The binder covers a largely helical surface of a FadR/GntR family transcriptional regulator from Paenibacillus, where a nonpolar patch is bordered by loops and charged side chains. The binder itself is a 76-residue minibinder with two helices. Every effect described here rests on a computed assessment of a predicted structure, and neither structures nor outcomes have been measured.

Target sequence: MRAKEMEQLRMEHKLLSYLEKYDTPVGATTLVLVLGKEFGLSQASIGRKLMEFDALGYTESKGRKGRLLAPPGKDRLTDIKRQLNQWRDQSNLLDALNVSDEDSLLDMLIARRALERETAWLAASKASGQTIQELWHSIEAQEEVIADGRVPIEEDREFHERIAVASGNRVLLHALRLVWGEGAHLPATALIRKAVGSELVVDHRQIVECIARHAPDEAASAMVTHINQLIEDVRIYFDKSKA

Starting binder sequence: MEEEEEEEEKEEKKKELERKLKSLEFAMEIARNAKKIYKNDGGDPEELKEIERFIRYIRKRIRKVRRYLKEYEEEE

In silico complex, binder last:
């Protein structure tokens, strides 16, 4: 499990960091005092971990004096720091995507605007005839949902995702997938737009027209205009709620 | 120091769940307001059914997150 892996890395980080701090051997008793309570580990468990470090070459035993951090252990410590920082950065991003108020919703839409400007640009540059046909089918699906009196929440997501796939930029695609993840904000945004009387599909048709003409600057501009209208709809909705 | 770090880790995970709960409650408030608007305007029954389906989905997610939060409280 990810949580168990992180706990192991944190424990290794603490042990190796403490050894790095001193240029003299560190005894197991000292390490137990520093670390045992935090991780719920006995002296025997810490001792077994240190023997594991010896076997891996991370530490060098100096007998009764304790252990020193060896060069492979310093390399391991650097790698652990990189992994923990990466995990923390990823976790912070995912937490920021938890939309819970007007400001966080606007922050998310501004991030979408930046990313989707580029996926629209690239899609217009690269889109095959088949991709353009699929985008028109997506427009038709949205129009059918609206004609049935429904709100095209999944169809809206699929439209934007199809453009992101067409961009051929995997970094942009996966960043946008994180934004859309399990987010309840997509249905909320669609309901906000309907509440303020915005047309749900009109902007999307404009974007597809630009992509179909292979006009990257125009497609990017149309996408930015679309998301700016979304931002404005959110602001109008919450201004009315305050009044 | 070790007690502070252990409490910080457990507190950080609890805060993550609380943020998720706030996000779900935000979506619920918007969905309930949309339901109110459609009822008052004589909205299409299919639109109302879809809003009610979304409300039930969010409610289910809220119950799940609250159950996880109770597990952190019971570990005291």
């Amino acid at each position: 499990m990810r949580a168990k892996e992180m706990e192991q890395l944190r424990m290794e980080h603490k042990l190796l960091s403490y050894l790095e701090k001193y240029d003299t051997p560190v005894g197991a008793t000292t390490l137990v005092l520093v670390l045992g309570k935090e991780f719920g580990l006995s002296q025997a468990s810490i001792g077994r971990k240190l023997m594991e470090f010896d076997a891996l070459g991370y530490t060098e035993s100096k007998g009764r004096k304790g252990r020193l951090l060896a060069p492979p252990g310093k390399d391991r410590l650097t790698d652990i720091k990189r992994q923990l920082n990466q995990w923390r950065d990823q976790s912070n991003l995912l937490d920021a995507l938890n939309v819970s108020d007007e400001d966080s919703l606007l922050d998310m839409l501004i991030a979408r605007r930046a990313l989707e400007r580029e996926t629209a640009w690239l899609a217009a540059s690269k889109a095959s005839g088949q991709t353009i046909q699929e985008l028109w089918h997506s427009i038709e699906a949205q129009e059918e949902v609206i004609a049935d009196g429904r709100v095209p929440i999944e169809e809206d997501r699929e439209f934007h995702e199809r453009i992101a796939v067409a961009s051929g930029n995997r970094v942009l695609l996966h960043a946008l997938r994180l934004v859309w993840g399990e987010g309840a904000h997509l249905p909320a945004t669609a309901l906000i737009r309907k509440a303020v009387g915005s047309e749900l599909v009109v902007d999307h048709r404009q974007i597809v027209e630009c992509i179909a003409r292979h006009a990257p600057d125009e497609a990017a501009s149309a996408m930015v205009t679309h998301i700016n209208q979304l931002i404005e709809d959110v602001r109008i909705y919450f201004d009315k709620s305050k009044a | 120091m070790e007690e502070e770090e252990e409490e910080e880790e457990k507190e950080e995970k609890k805060k993550e769940l609380e943020r998720k709960l706030k996000s779900l409650e935000f979506a619920m408030e918007i969905a309930r307001n949309a339901k109110k608007i459609y009822k008052n305007d004589g909205g299409d029954p299919e639109e109302l059914k879809e809003i009610e389906r979304f409300i039930r989905y969010i409610r289910k997610r809220i119950r799940k997150v609250r159950r996880y939060l109770k597990e952190y409280e019971e570990e005291e």

At the start, the binder's first helix lays Phe26 against target Val99, Ser100, Asp101, Leu105 and Phe238, and Ile30 against target Ala188, Ile192 and Tyr237. Its second helix reaches target Arg150, Leu191 and Lys194. Each candidate is made from the best design so far, and swaps always refer to the binder.

The first candidate carries E3Y and D44Q and is predicted to match the starting design in binding. Binder position 3 has no stable contact as either residue, and Gln44, in the binder's loop, only grazes target Gly149. Neither swap is kept.

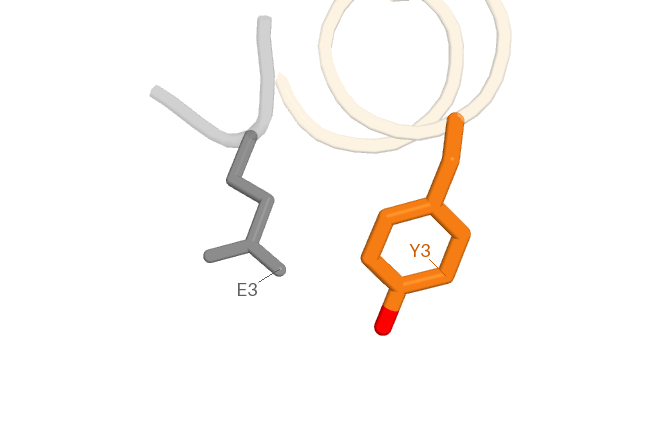
E3Y is shown with the old binder overlaid on the new pose and no target residue near enough to draw; in the close-ups, old side chains are gray, new ones orange and target residues blue. In every panel, a dashed line is a polar contact in that particular model; the text counts only contacts that most of the models share.

The binder is next altered by I30Y, and its predicted grip loosens greatly. Ile30 sits among target Ala188, Ile192 and Tyr237, whereas the tyrosine version cannot be placed reliably on the target. A long ring with a polar tip probably does not fit a space suited to a compact, branched hydrocarbon. Ile30 stays.

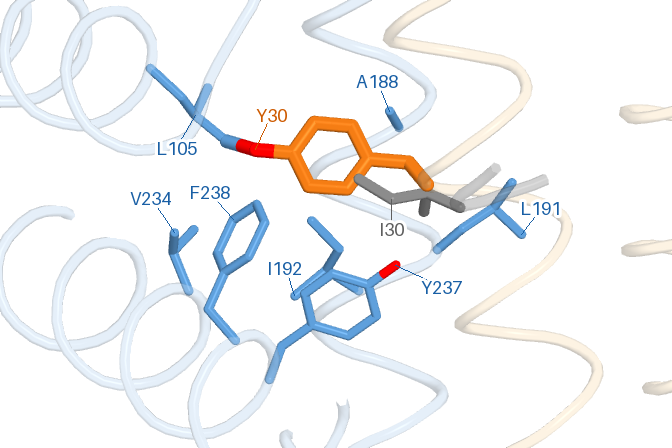
I30Y is shown with target Ala188, Leu191, Ile192, Tyr237 and Phe238.

Together, L24D, F26L and F54M may make the binder less potent, according to the prediction. Of the target residues around Phe26, Leu26 retains only Ser100. Asp24 remains marginal, while Met54 keeps target Leu191 and adds Val151. The binder shifts, losing the salt bridge from its Arg19 to target Asp95 and the hydrogen bond from its Ser23 to the target's Val99 backbone. Losing the ring is a plausible cause, though not isolated here, and the candidate is dropped.

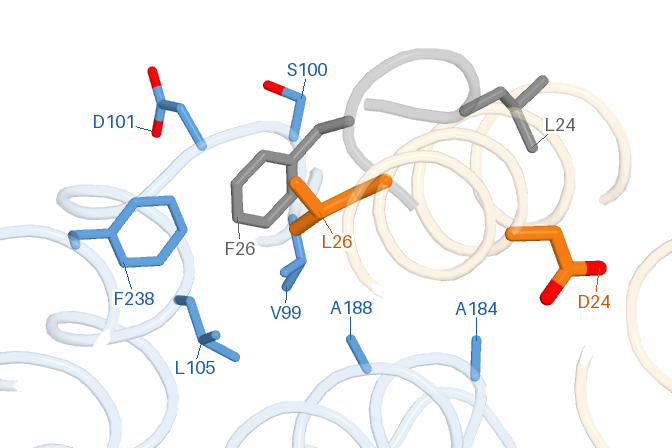
F26L and L24D are shown with target Val99, Ser100, Asp101, Leu105, Ala184 and Phe238.

A candidate bearing E2G and F26L is predicted to bind less well than the best design so far. No dependable pose emerges. Since binder Glu2 has no lasting contact to lose, suspicion again falls on leucine, which is nonpolar but lacks the broad face of Phe26. Both swaps are discarded.

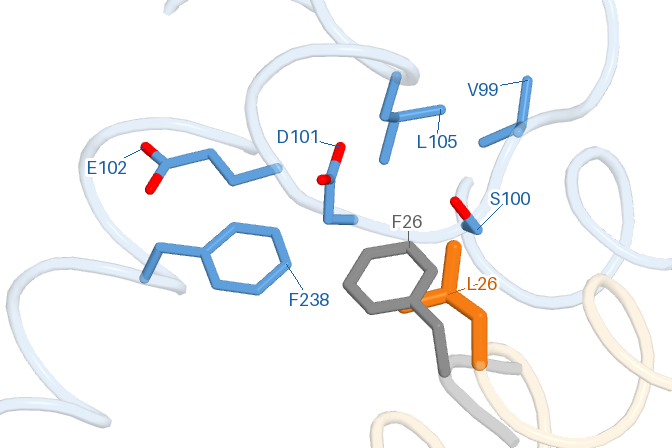
F26L is shown with target Val99, Ser100, Asp101, Leu105 and Phe238.

With E50Q, the modelled grip tightens greatly. Binder Glu50 rests against target Arg150 without forming a salt bridge. Gln50 keeps that contact, adds target Val151 and hydrogen-bonds to its backbone. An amide can donate a hydrogen bond, which a carboxylate cannot, and is less costly to remove from water; either property could explain the gain. Nearby, binder Asp44 now meets target Gly149 and binder Phe54 meets target Ala184, although the binder's Ala27 and Tyr38 lose contacts. This becomes the best design so far.

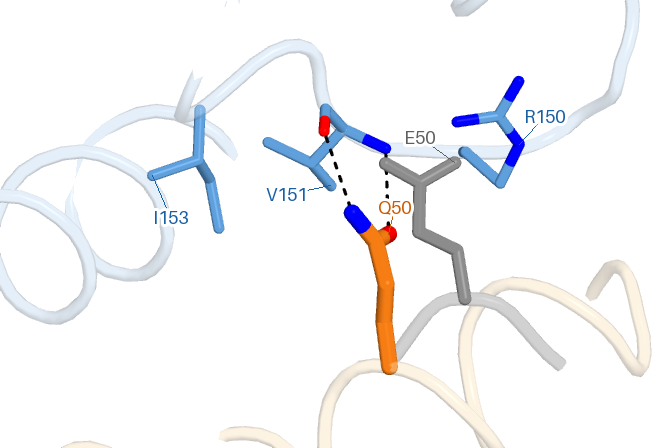
E50Q is shown with target Arg150, Val151 and Ile153.

The pair K22N and S23T is expected to leave the binder far less potent. Lys22 lies along target Ser100, which the shorter Asn22 hardly reaches. Thr23 preserves the hydrogen bond to the target's Val99 backbone and gains contact with Ala184 and His185, but the binder moves, losing its Arg19 salt bridge and the contact of its Ala34 with target Leu191. Threonine's extra methyl may crowd the site, though the swaps cannot be separated. Neither is retained.

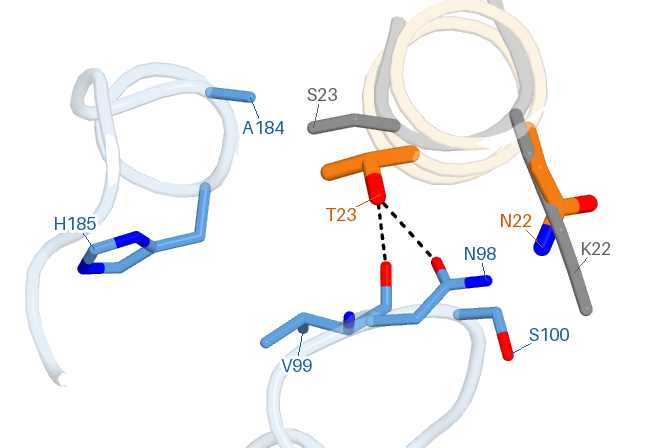
S23T and K22N are shown with target Asn98, Val99, Ser100, Ala184 and His185, with the old binder overlaid on the new pose.

Carrying K10L, N33G and D44P, the binder is predicted to perform about as well as the best design so far. Position 10 stays clear of the target, and Pro44 touches target Gly149 as Asp44 does. Gly33 forfeits a hydrogen bond to target Tyr237, but in the shifted pose the binder's Ile30 backbone supplies one, perhaps compensating. The swaps are not kept.

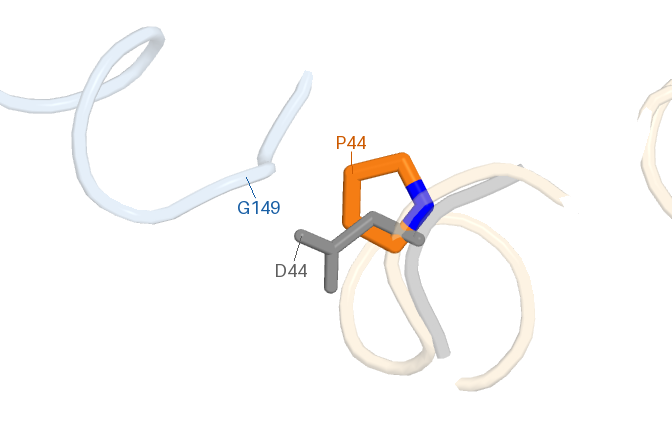
D44P is shown with target Gly149, with the old binder overlaid on the new pose.

When M1E and F26N are introduced, the computed grip weakens sharply. The complex no longer has a well-defined arrangement. Binder Met1 only skims the target, so the likelier cause is Asn26, a small polar group replacing a ring that covers target Val99, Leu105 and Phe238. The candidate is set aside.

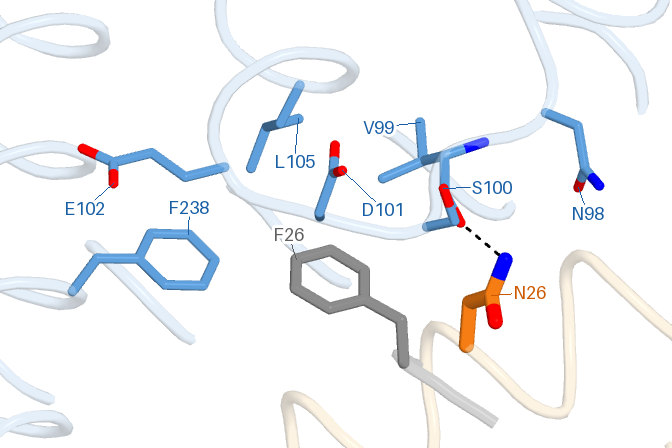
F26N is shown with target Val99, Ser100, Asp101, Leu105 and Phe238.

The swaps A27F and Y57W may render the binder more potent, the prediction suggests. Ala27 scarcely reaches target Ala184 and Ala188, whereas Phe27 contacts both, along with Val99 and His185. Tyr57 only brushes target Glu182, while Trp57 settles against Ala184, and binder Arg61 gains a salt bridge to that glutamate. The target's small alanines appear to leave room for large rings. Credit cannot be divided, and both swaps are carried forward.

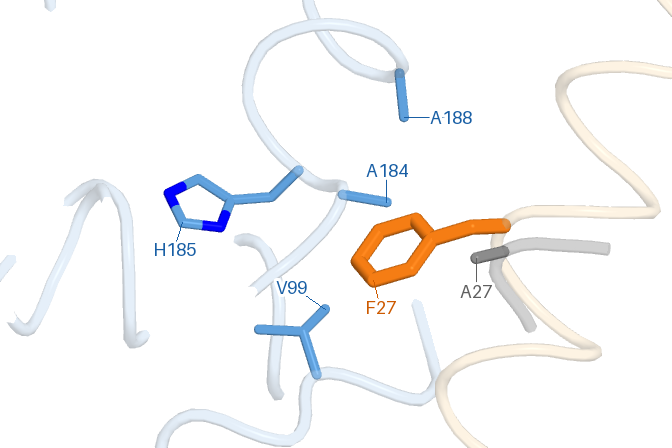
A27F is shown with target Val99, Ala184, His185 and Ala188.

A version with E4R and E8L is predicted to equal the best design so far in binding. Arg4 now touches target Gly40 and Leu8 touches target Glu7, where neither glutamate has a persistent partner. These contacts lie far from the main patch and seem to add little, so the design is left unchanged.

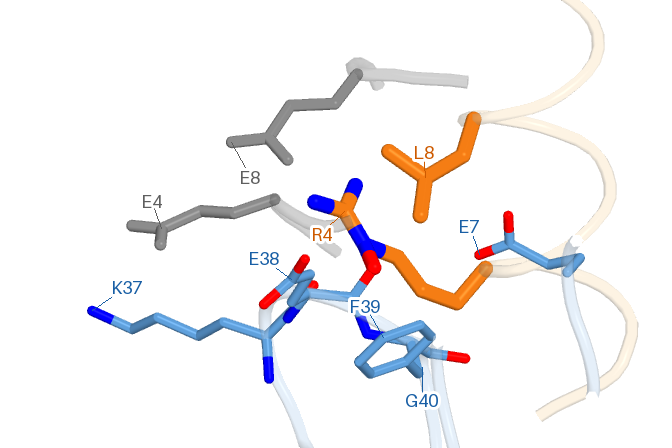
E4R and E8L are shown with target Glu7, Lys37, Glu38, Phe39 and Gly40, with the old binder overlaid on the new pose.

Altered by F26K, the binder loses much of its predicted grip. Its position on the target becomes uncertain, and this time the swap is isolated. Although target Asp101 is close, lysine's flexible, charged chain apparently cannot replace a ring against target Val99, Leu105 and Phe238. Phe26 remains.

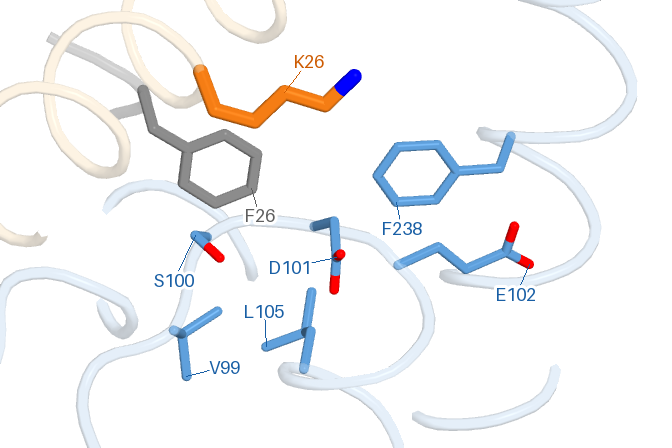
F26K is shown with target Val99, Ser100, Asp101, Leu105 and Phe238.

Combining E4R, A34L and E47Y is expected to make the binder more potent. Ala34 touches only target Leu191, while Leu34 extends to Ile192 and Tyr237. Tyr47 gives up glutamate's salt bridge to target Lys194 but lies against Val151, Leu191 and Lys194 and hydrogen-bonds to the Leu191 backbone. Binder Asp44 takes over the salt bridge. Arg4 has no stable contact, so fuller coverage around target Leu191 probably explains the gain, without singling out either swap. All three enter the best design so far.

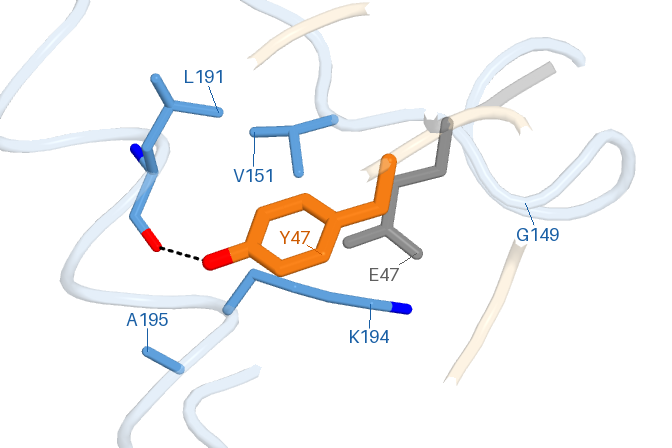
E47Y is shown with target Gly149, Val151, Leu191, Lys194 and Ala195.

The candidate with E2K and E46Q is predicted to bind on a par with the best design so far. Lys2 loses a glancing contact with target Val34, and Gln46 keeps target Arg150 while adding Gly149. Unlike the same exchange at binder position 50, this one brings no backbone hydrogen bond, which may explain the difference. Neither swap is adopted.

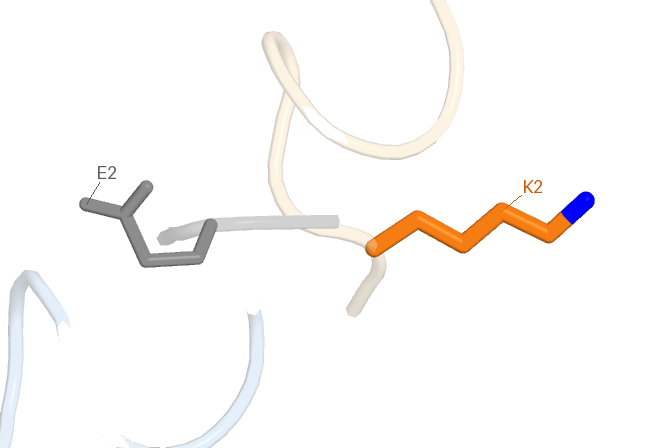
E2K is shown with the old binder overlaid on the new pose and no target residue near enough to draw.

After E8L and R19V, the modelled grip stays much as it was. Leu8 again meets target Glu7. Val19 trades arginine's salt bridge with target Asp95 for contact with Asn98, suggesting that this ion pair at the edge of the interface is dispensable. The swaps are left behind.

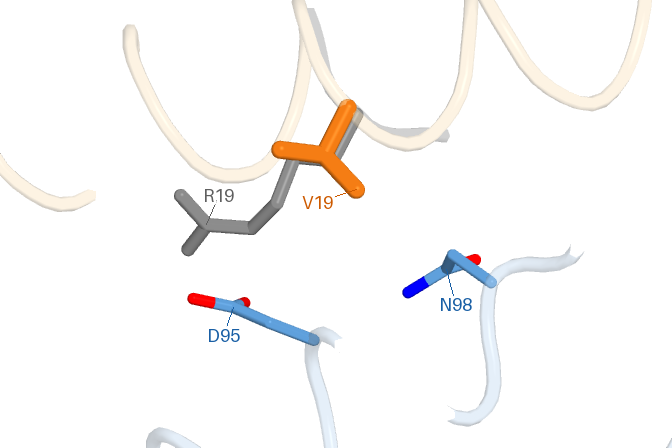
R19V is shown with target Asp95 and Asn98, with the old binder overlaid on the new pose.

By prediction, R19M, F26M and L34S may leave the binder less potent. Met19 touches target Asp95 without a salt bridge. Met26 holds the target's loop from Val99 to Asp101 but misses Phe238, and Ser34 keeps target Leu191 but loses Ile192 and Tyr237. Because losing Arg19 is tolerated in the preceding candidate, reduced nonpolar contact at positions 26 and 34 is the likelier cause. None is kept.

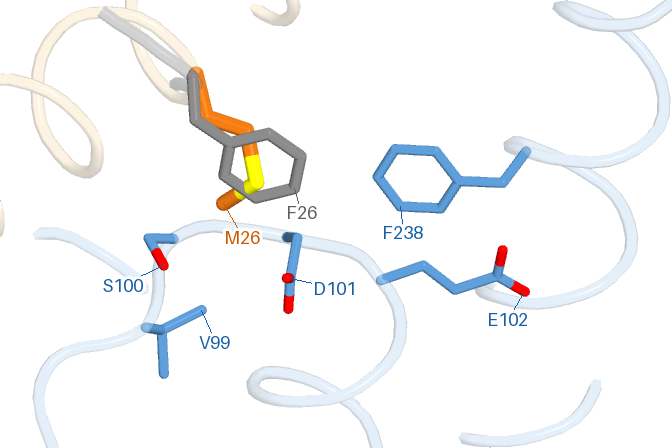
F26M is shown with target Val99, Ser100, Asp101 and Phe238.

A binder carrying K20R, I30L and L34K is predicted to fall far below the best design so far in binding. Position 20 stays at the fringe of target Asn98, and Leu30 exchanges target Phe238 for Ala188. Lys34 abandons target Leu191, Ile192 and Tyr237 for Ala195, as a charge avoiding a nonpolar surface might. The binder's Asn33 hydrogen bond and Asp44 salt bridge also disappear. Lys34 is a reasonable suspect, but Leu30 may contribute, and the candidate is dropped.

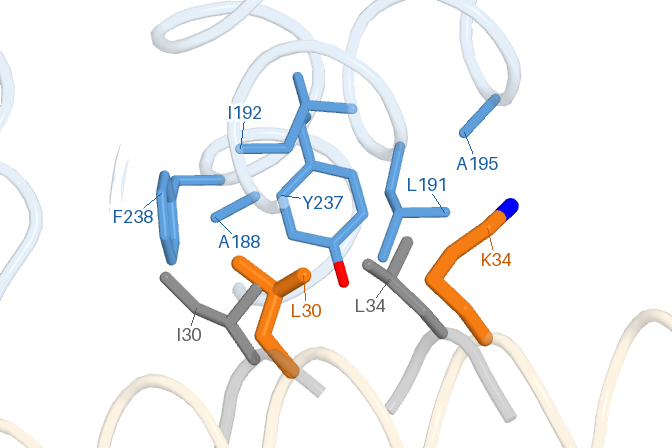
I30L and L34K are shown with target Ala188, Leu191, Ile192, Ala195, Tyr237 and Phe238.

The binder is altered by E46G, and its computed grip is essentially unchanged. Glu46 leans on target Arg150, whereas Gly46 makes only faint contact there and with Gly149. The side chain thus seems to contribute little, and the swap is not kept.

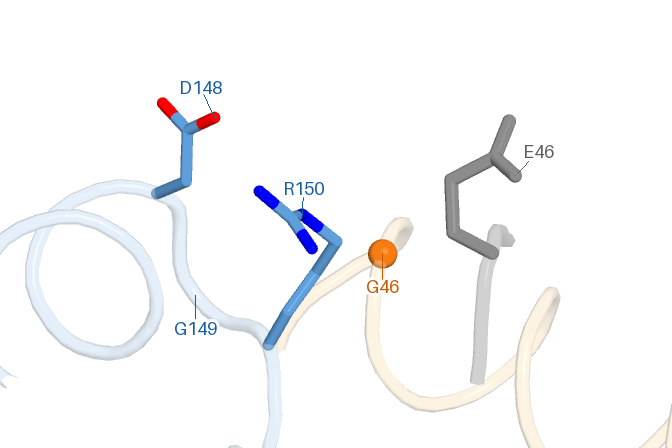
E46G is shown with target Asp148, Gly149 and Arg150.

The best design overall carries E4R, A27F, A34L, E47Y, E50Q and Y57W. It is predicted to bind far better than the starting design, with a confidently modelled interface.

Final binder sequence: MEEREEEEEKEEKKKELERKLKSLEFFMEIARNLKKIYKNDGGDPEYLKQIERFIRWIRKRIRKVRRYLKEYEEEE

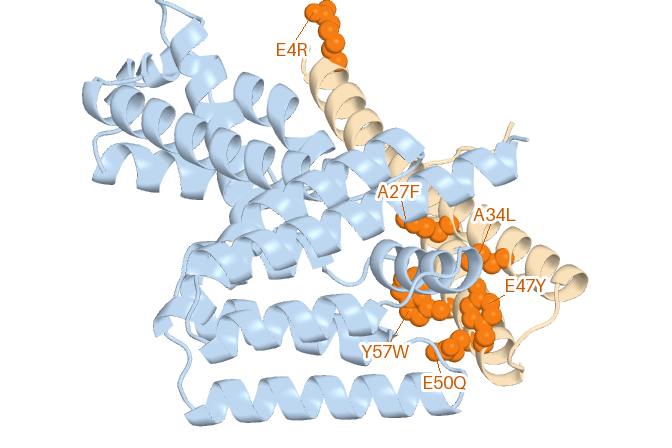
The final complex is shown with the target in pale blue, the binder in pale orange and side chains that differ from the start as orange spheres.

The predictions favor a binder with a closely fitted nonpolar centre. They favor phenylalanine at binder position 26, between the target's Val99 loop and Phe238, and isoleucine at 30, against target Ile192 and Tyr237. Glutamine at 50, bonded to the target's Val151 backbone, is the clearest individual gain. With support only from combined swaps, they also favor large rings at 27 and 57 beside target Ala184, and leucine at 34 with tyrosine at 47 around target Leu191. They disfavor lysine at 26 and tyrosine at 30, and, less cleanly, other replacements of Phe26, polar residues at 34 and changing Lys22 and Ser23 together. The binder's N-terminal end and its edge positions 19, 44 and 46 appear to tolerate the changes tried, with little to gain from them.